# Fitting an antibody Fv to an Actinoplanes FHA domain-containing protein

This site poses a mixed chemical problem: loops bearing acidic and polar side chains lie beside strands bearing nonpolar ones. A binder must cover both without stranding a charge or crowding the surface. The target is an FHA domain-containing protein from Actinoplanes, possibly just one domain of it.

Target sequence: MNDQFRSPGGAPTTRPNPGATLRPIGTGESFELVVNEPLKLGRGSDNPKISRMLSPFTDVGREHALVILDNSGCVVVTDLDAANGTWVGGERMTSRSSRTVRLPAKLRLGKECFLTLVENPVGPVTDAS

Starting Fv: VH: EVQLQESGPSLVKPSQTLSLTCSVTGDSIRYDGWSWIRKFPGNKLEYMGYIDYLGRAFYHPSLKSRISITRDTSKNQYYLQLNSVTTEDTATYYCARFGGAYWGQGTSVTVSS VL: DIVLTQSPATLSVTPGDSVSLSCRASQSIRERLHWYQQKSHESPRLLIKYTDSSESGIPSRFSGSGSGTDFTLSINSVETEDFGMYFCQQSRYFPRTFGGGTKLEIK

Predicted structure:
């Protein structure tokens, strides 16, 4: 794993590959985050499970928020000027702002879309089979 | 709709720097990720790296000592620099949006004396 | 780096045949496997993302399956416009990597 020898923007490290999962409340579904890869949260998400899950929420934008898991295991949440707001821990984000959160964290997109971000369990973080 | 177009030289001499521009129309580059990918003779594809919406660049380890990816959101462009090229850098270079749904047409670059 | 091994390297078929293209990963990449088509003098075209989700505008004759390390792109009733190169690409680990490709050609 070449990324185990180097972190973006810094000296080589042997940091464990951090993992995190996005979990919609009340569905039993989960969506893995990949370190340093942006995940768009919205009805227009590139992840088909995310876009399908969010399609019923009329107050969630097509491009509502971005999340990115960093090398420290935190998640950067960015609001994309969502008309109905992005909430982190119950606090509404300023339009187009970013916040770094430690896991676990709770998000709300618009009025009724509740999501949690949790750290992956210790062990086989790359294959849950 | 979203369109990407590569521009830059088609011929570069060994030891020089290859500089390419990707011009994006139809959407802002500010809130997405943007990649450079190349295809060698013989149909081998290499994901060279990308720049994310926070302005952080991530590079293939074999290229890290000589590659730079940057962006200019005011021009809606992002850039590739590849230093110290050799004939092994001869390839077709593509810019692409991170999700892989939108690619430029590609630009053929030959490194030869 | 994750190595993706595509087989066969070349697949010769008659239009109307149904075919399967294989992609095997050197370690589990879960569902993060994507398929591209590239015809001569064209840029790659995303067909299937996340193993089995068709990109918008892709004909229904293309489908994907698999998980973990073994993945398949299926083309039901190959059409003349389908001939070209097919690449798999993984996005579970950095750097993202491509397979070596399968050439689909007319018999």
């Amino acid at each position: 794993m070449n990324d185990q020898f180097r972190s973006p923007g810094g000296a080589p490290t042997t940091r464990p590959n951090p993992g995190a999962t996005l979990r919609p409340i009340g569905t039993g579904e989960s969506f893995e985050l990949v370190v340093n890869e942006p995940l768009k949260l919205g009805r227009g998400s590139d992840n088909p499970k995310i876009s399908r899950m969010l399609s019923p929420f009329t107050d969630v934008g097509r491009e509502h928020a971005l999340v990115i898991l960093d090398n420290s295991g935190c998640v950067v949440v960015t609001d994309l000027d969502a008309a109905n707001g992005t909430w982190v821990g119950g606090e509404r984000m300023t339009s187009r702002s970013s916040r770094t959160v430690r896991l676990p964290a709770k998000l709300r997109l618009g009025k009724e879309c509740f999501l949690t971000l949790v750290e992956n369990p210790v062990g086989p973080v790359t294959d849950a089979s | 709709e979203v369109q990407l177009q590569e521009s830059g030289p088609s011929l570069v001499k060994p030891s020089q720097t290859l500089s390419l521009t990707c011009s994006v129309t139809g959407d802002s580059i500010r809130y997405d990720g943007w990649s450079w990918i190349r295809k060698f003779p013989g149909n081998k594809l290499e994901y060279m790296g990308y720049i994310d919406y926070l302005g952080r660049a991530f590079y293939h380890p074999s290229l890290k000592s000589r590659i730079s990816i940057t962006r200019d959101t005011s021009k809606n462009q992002y850039y590739l620099q590849l230093n110290s090229v050799t004939t092994e850098d001869t390839a077709t270079y593509y810019c692409a949006r991170f999700g892989g749904a939108y690619w430029g047409q590609g630009t053929s670059v030959t490194v030869s004396s | 780096d994750i190595v993706l091994t595509q087989s066969p390297a070349t697949l010769s078929v008659t239009p109307g045949d149904s075919v399967s293209l294989s992609c095997r990963a050197s370690q589990s990449i879960r569902e993060r496997l994507h398929w591209y088509q590239q015809k001569s003098h064209e840029s790659p075209r995303l067909l299937i993302k996340y193993t089995d989700s068709s990109e918008s505008g892709i004909p229904s004759r293309f489908s994907g399956s698999g998980s973990g390390t073994d993945f398949t792109l299926s083309i039901n009733s190959v059409e003349t416009e389908d001939f070209g190169m097919y690449f798999c690409q993984q996005s579970r680990y950095f750097p993202r990597t491509f397979g070596g490709g399968t050439k689909l050609e007319i018999k």

Structures and outcomes alike are computed predictions, not assay results. Residues are numbered sequentially along each chain. Binder residues carry VH or VL, and all others belong to the target. Each trial is compared with the working design, the best so far.

## 1. VH Asp52 to Thr

Replacing VH Asp52 with Thr, in CDR-H2, gives a design predicted to bind better. Asp only grazes the target's Pro38 and Ile68, whereas Thr packs against Ile68. The pose adjusts, bringing VH Leu54 onto Val76 while VH Tyr53 loses its hydrogen bond to Thr78. A neutral, methyl-bearing side chain probably suits this nonpolar patch better than a carboxylate. Thr52 joins the working design.

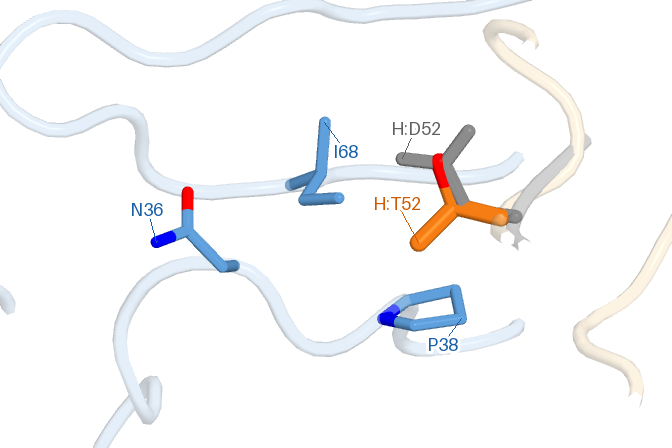
VH Asp52 to Thr near Asn36, Pro38 and Ile68, with the old side chain gray, the new one orange and target residues blue. Each close-up shows one of several predicted models, with close polar atoms joined by dashes; the text goes by what most predictions agree on, which may be fewer bonds.

## 2. VH Tyr50 to Gln

With VH Tyr50 changed to Gln, the design comes out behind in the prediction. Gln keeps the hydrogen bond to the target's Asn36 backbone but loses the ring's packing on that residue, and VH Tyr53 slips off Pro38. The hydrogen bond alone seems insufficient, so Tyr stays.

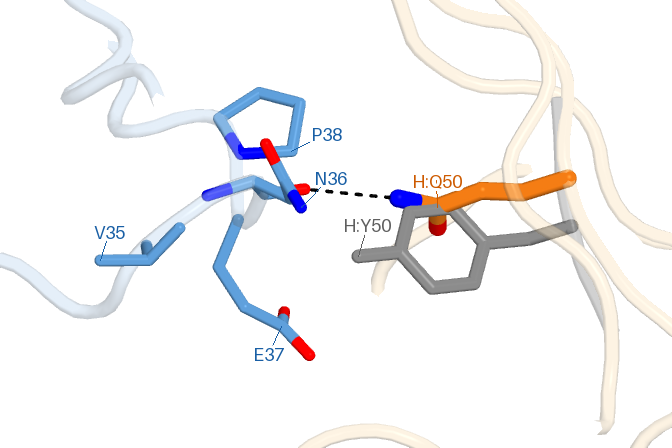
VH Tyr50 to Gln, with target Val35, Asn36, Glu37 and Pro38.

## 3. VL Arg32 to Leu and VL Arg96 to Tyr

Changing VL Arg32 to Leu and VL Arg96 to Tyr is expected to make a far weaker binder. In the working design, VL Arg32 hydrogen-bonds to the Glu32 backbone and rests on Val34, while VL Arg96 forms a salt bridge with Glu37. The variant cannot be placed reliably, so its contacts are unknown. Removing two positive charges beside an acidic loop is a plausible cause. Both arginines remain.

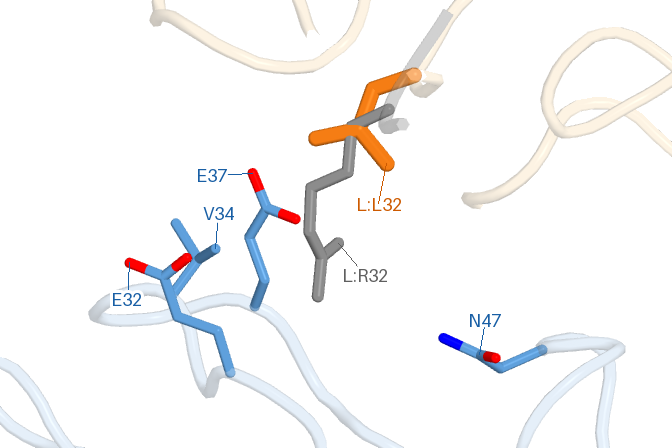
VL Arg32 to Leu, with target Glu32, Val34, Glu37 and Asn47.

## 4. VH Tyr50 to His and VH Phe58 to Trp

Taking VH Tyr50 to His and VH Phe58 to Trp yields a design predicted to bind worse. Like Gln, His keeps the backbone hydrogen bond to Asn36 without the packing. Trp retains Phe's contact with Asn36 and also reaches Asn71. The lost packing echoes trial 2, though either substitution could contribute, and neither is kept.

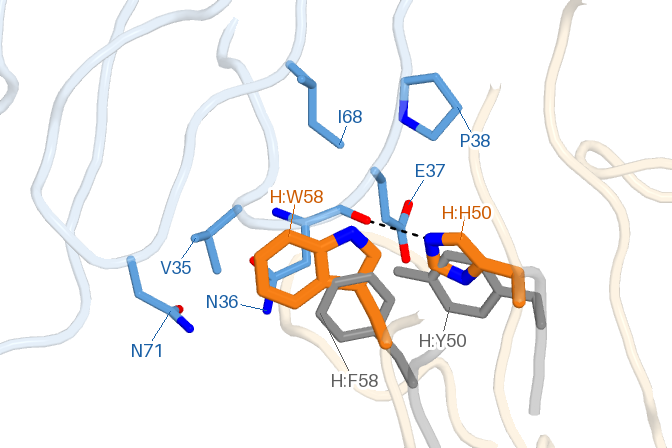
VH Tyr50 to His and VH Phe58 to Trp, with target Val35 to Pro38, Ile68 and Asn71.

## 5. VH Leu54 to Val and VH Phe58 to Trp

The pairing of VH Leu54 to Val with VH Phe58 to Trp falls behind in the prediction. Leu packs on the target's Val76, which the shorter Val hardly reaches, and Trp lies on Asn36 as Phe does. Lost nonpolar contact may explain the result, but Trp cannot be ruled out. The working design is unchanged.

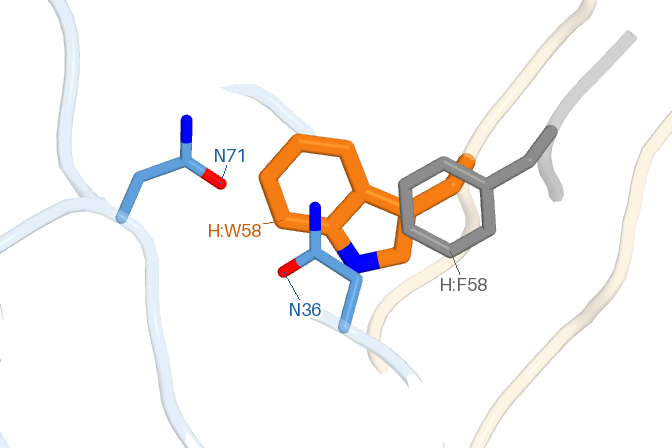
VH Phe58 to Trp, with target Asn36 and Asn71.

## 6. VH Leu54 to Gln

Substituting Gln for VH Leu54 produces a design predicted to bind far worse. Gln leaves Val76 and only brushes the target's Thr78, Arg96 and Ser98. New packing by VL Arg30 on Glu32 and VL Arg96 on Glu37 does not compensate. Together with trial 5, this suggests the position needs both nonpolar character and reach. Leu is retained.

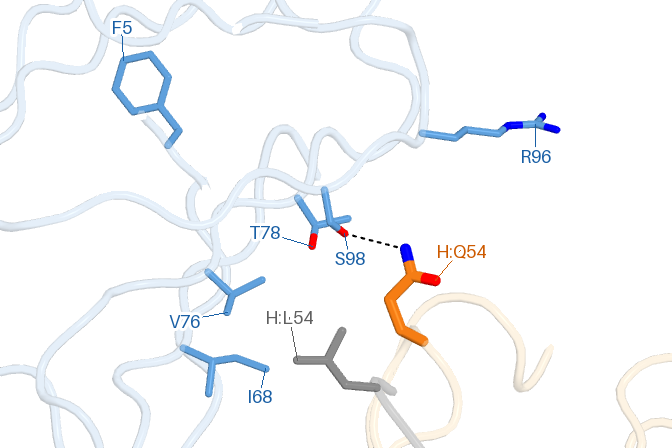
VH Leu54 to Gln, with target Ile68, Val76, Thr78, Arg96 and Ser98.

## 7. VH Phe58 to Trp and VH Phe98 to Gly

Combining VH Phe58 to Trp with VH Phe98 to Gly is expected to give a weaker binder. Trp again touches Asn36 and Asn71. In CDR-H3, Gly gives up Phe's packing on Glu37 and Pro38, although VH Tyr50 gains a hydrogen bond to the Glu37 backbone. Losing the ring is probably costly, but Trp58 may share the blame. Both are dropped.

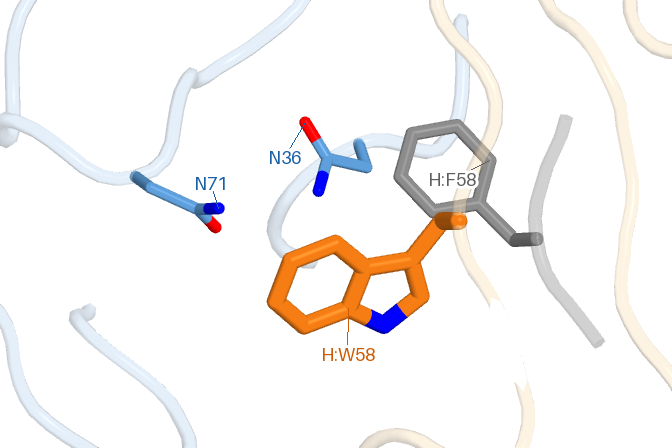
VH Phe58 to Trp, with target Asn36 and Asn71.

## 8. VH Tyr53 to Arg and VL Lys49 to Leu

When VH Tyr53 becomes Arg and framework residue VL Lys49 becomes Leu, the design comes out far behind in the prediction. Tyr packs on Pro38, Leu66 and Thr78, while Lys only skims Asp46. Neither replacement holds a stable contact. VH Tyr31, Thr52 and Leu54 also lose their packing, which suggests that a flexible cation disrupts this largely nonpolar patch, though the substitutions are not tested separately. Neither is adopted.

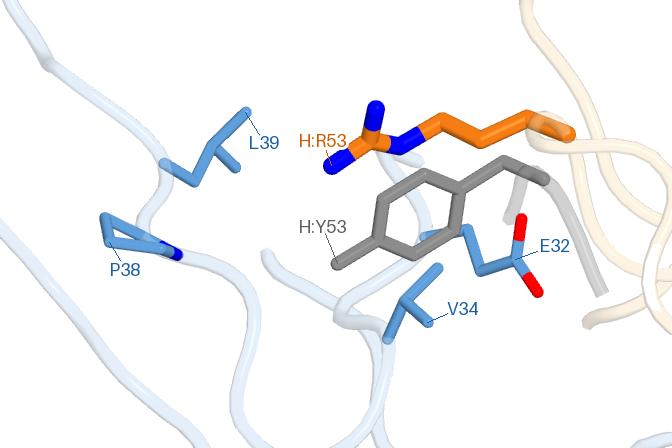
VH Tyr53 to Arg, with the old binder laid onto the new pose and target Glu32, Val34, Pro38 and Leu39 drawn.

## 9. VH Phe58 to Ile and VL Phe94 to Lys

A design with VH Phe58 changed to Ile and VL Phe94 to Lys is predicted to bind better. Ile preserves the packing on Asn36. In CDR-L3, where Phe has no lasting contact, Lys hydrogen-bonds to the Val35 backbone and forms a salt bridge with Glu37. VL Arg32 also pairs with Glu37 in the shifted pose, while VH Tyr53 leaves Thr78. Added charge complementarity is a likely reason, though Ile may help too. Both enter the working design.

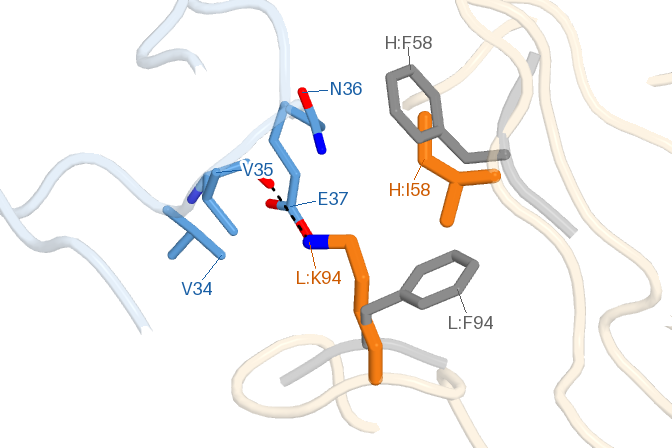
VL Phe94 to Lys and VH Phe58 to Ile, with target Val34, Val35, Asn36 and Glu37.

## 10. VH Thr52 to Asp and VL Arg30 to Gly

Returning VH Thr52 to Asp while changing VL Arg30 to Gly is expected to give a much weaker binder. Asp still contacts Ile68, but VH Leu54 loses its own packing there and VH Tyr50 loses its packing on Asn36. Gly removes a salt bridge to Glu32. Trial 1 suggests that a carboxylate beside Ile68 is part of the cost. Both substitutions are discarded.

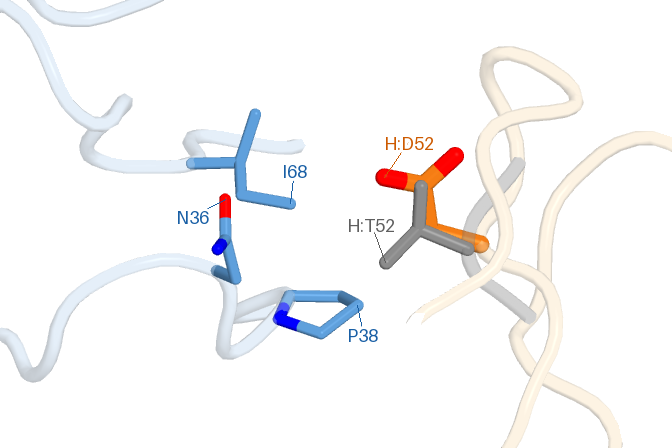
VH Thr52 to Asp, with target Asn36, Pro38 and Ile68.

## 11. VH Arg97 to Lys and VL Arg32 to Leu

With VH Arg97 changed to Lys and VL Arg32 to Leu, the design is predicted to bind far worse. Lys loses Arg's salt bridge to Asp46 yet stays near the like-charged target Lys40. Leu forfeits both the Glu32 backbone hydrogen bond and the Glu37 salt bridge. Both designs containing VL Leu32 fare badly in the predictions, but each carries a second substitution. The arginines stay.

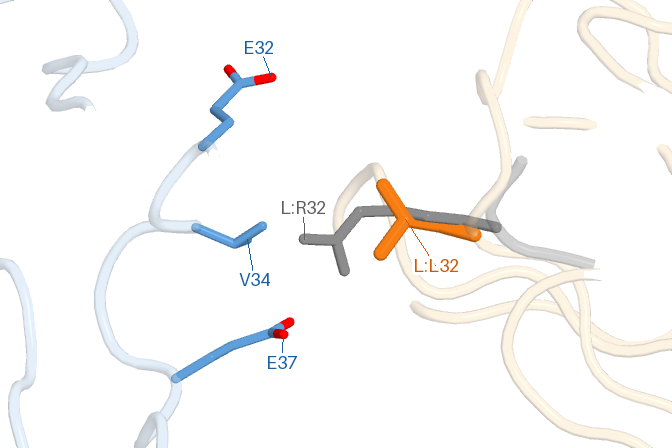
VL Arg32 to Leu, with target Glu32, Val34 and Glu37.

## 12. VH Gly33 to Ala and VH Tyr53 to His

Changing VH Gly33 to Ala and VH Tyr53 to His puts the design ahead in the prediction. In CDR-H1, Ala's methyl packs on Pro38, which Gly scarcely reaches. His keeps Tyr's contacts with Pro38, Leu66 and Ile68 and adds Thr78. VH Tyr31 loses its Leu66 contact and its hydrogen bond to target Arg96, and VH Leu54 leaves Ile68. A snugger fit around Pro38 may outweigh these losses, though the credit cannot be divided. Both are carried forward.

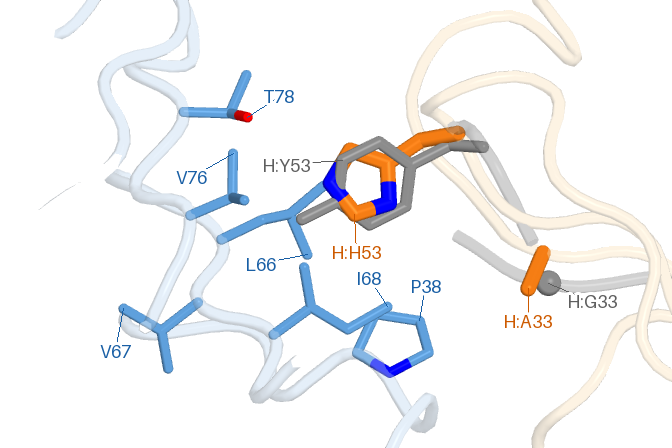
VH Tyr53 to His and VH Gly33 to Ala, with target Pro38, Leu66, Ile68 and Thr78.

## 13. VL Arg30 to Tyr

Replacing VL Arg30 with Tyr leaves predicted binding about the same. Arg now only grazes Glu32, and Tyr makes no stable contact, so little seems at stake. New contacts from VH Thr52 to Pro38 and VL Tyr50 to Asn47 bring no clear gain. The working design keeps Arg.

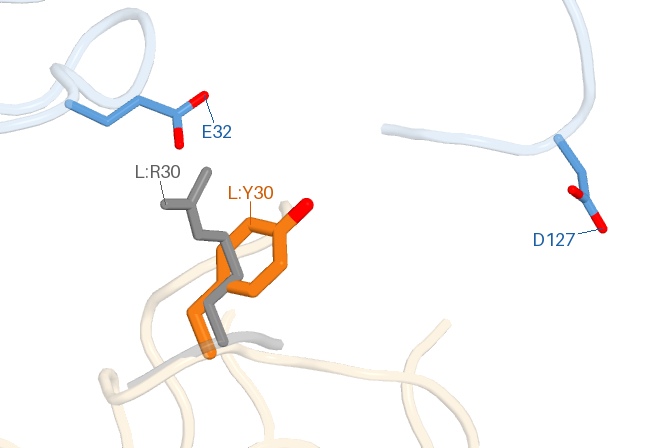
VL Arg30 to Tyr, with target Glu32 and Asp127.

## 14. VH Arg56 to Tyr

Swapping VH Arg56 for Tyr comes out level in the prediction. Tyr packs on and hydrogen-bonds to Asn36, which Arg merely brushes. The contacts do not explain why this brings no benefit. Arg remains.

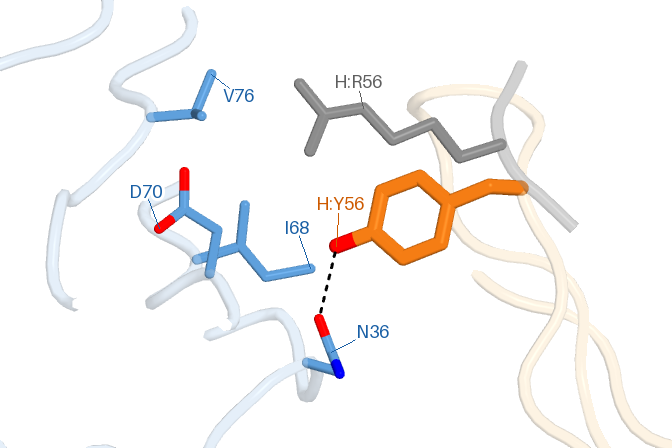
VH Arg56 to Tyr, with target Asn36, Ile68, Asp70 and Val76.

## 15. VH Ala33 to Leu and VL Arg30 to Tyr

Together, VH Ala33 to Leu and VL Arg30 to Tyr are expected to make a far weaker binder. Leu still packs on Pro38, but VH His53 loses that contact while gaining a hydrogen bond to Thr78. Tyr, like Arg, hardly meets Glu32. Since Tyr30 alone is neutral in trial 13, Leu is the likely cause, probably by crowding Pro38. Neither is kept.

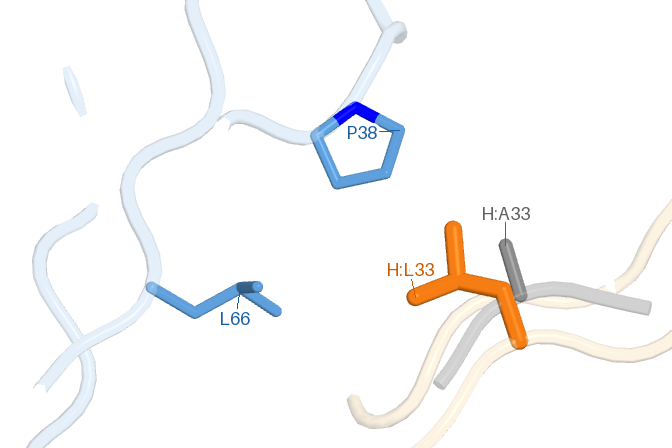
VH Ala33 to Leu, with target Pro38 and Leu66.

## The final design

The best design is that of trial 12, carrying VH Ala33, Thr52, His53 and Ile58 with VL Lys94. It is predicted to bind far better than the start, with a confidently modelled interface.

Final Fv: VH: EVQLQESGPSLVKPSQTLSLTCSVTGDSIRYDAWSWIRKFPGNKLEYMGYITHLGRAIYHPSLKSRISITRDTSKNQYYLQLNSVTTEDTATYYCARFGGAYWGQGTSVTVSS VL: DIVLTQSPATLSVTPGDSVSLSCRASQSIRERLHWYQQKSHESPRLLIKYTDSSESGIPSRFSGSGSGTDFTLSINSVETEDFGMYFCQQSRYKPRTFGGGTKLEIK

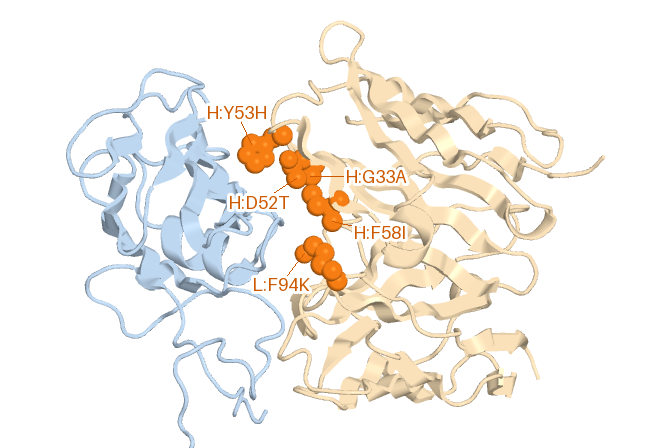
The final complex, with the target pale blue, the binder pale orange and side chains that differ from the start as orange spheres.

## What this target wants

On the target's Pro38, Leu66, Ile68, Val76 and Thr78, the predictions favor uncharged side chains of the right size: small Ala at VH 33, Thr at VH 52, a compact ring at VH 53 and Leu at VH 54. Along Asn36 to Pro38, they favor packing by VH Tyr50, Ile58 and Phe98.

At the acidic loops, they favor positive charge: VL Arg32 and Arg92 at Glu32, VL Lys94 and Arg96 at Glu37, and VH Arg97 at Asp46. VH Asp32 pairs with the target's Lys40 but is never varied. VL 30 and VH 56 each tolerate Tyr without gain.

The predictions argue most directly against Asp at VH 52, Gln at VH 50 or 54, and bulk at VH 33. From paired substitutions only, they also discourage Arg at VH 53, Trp at VH 58, Gly at VH 98 and removing the arginines that anchor the acidic loops.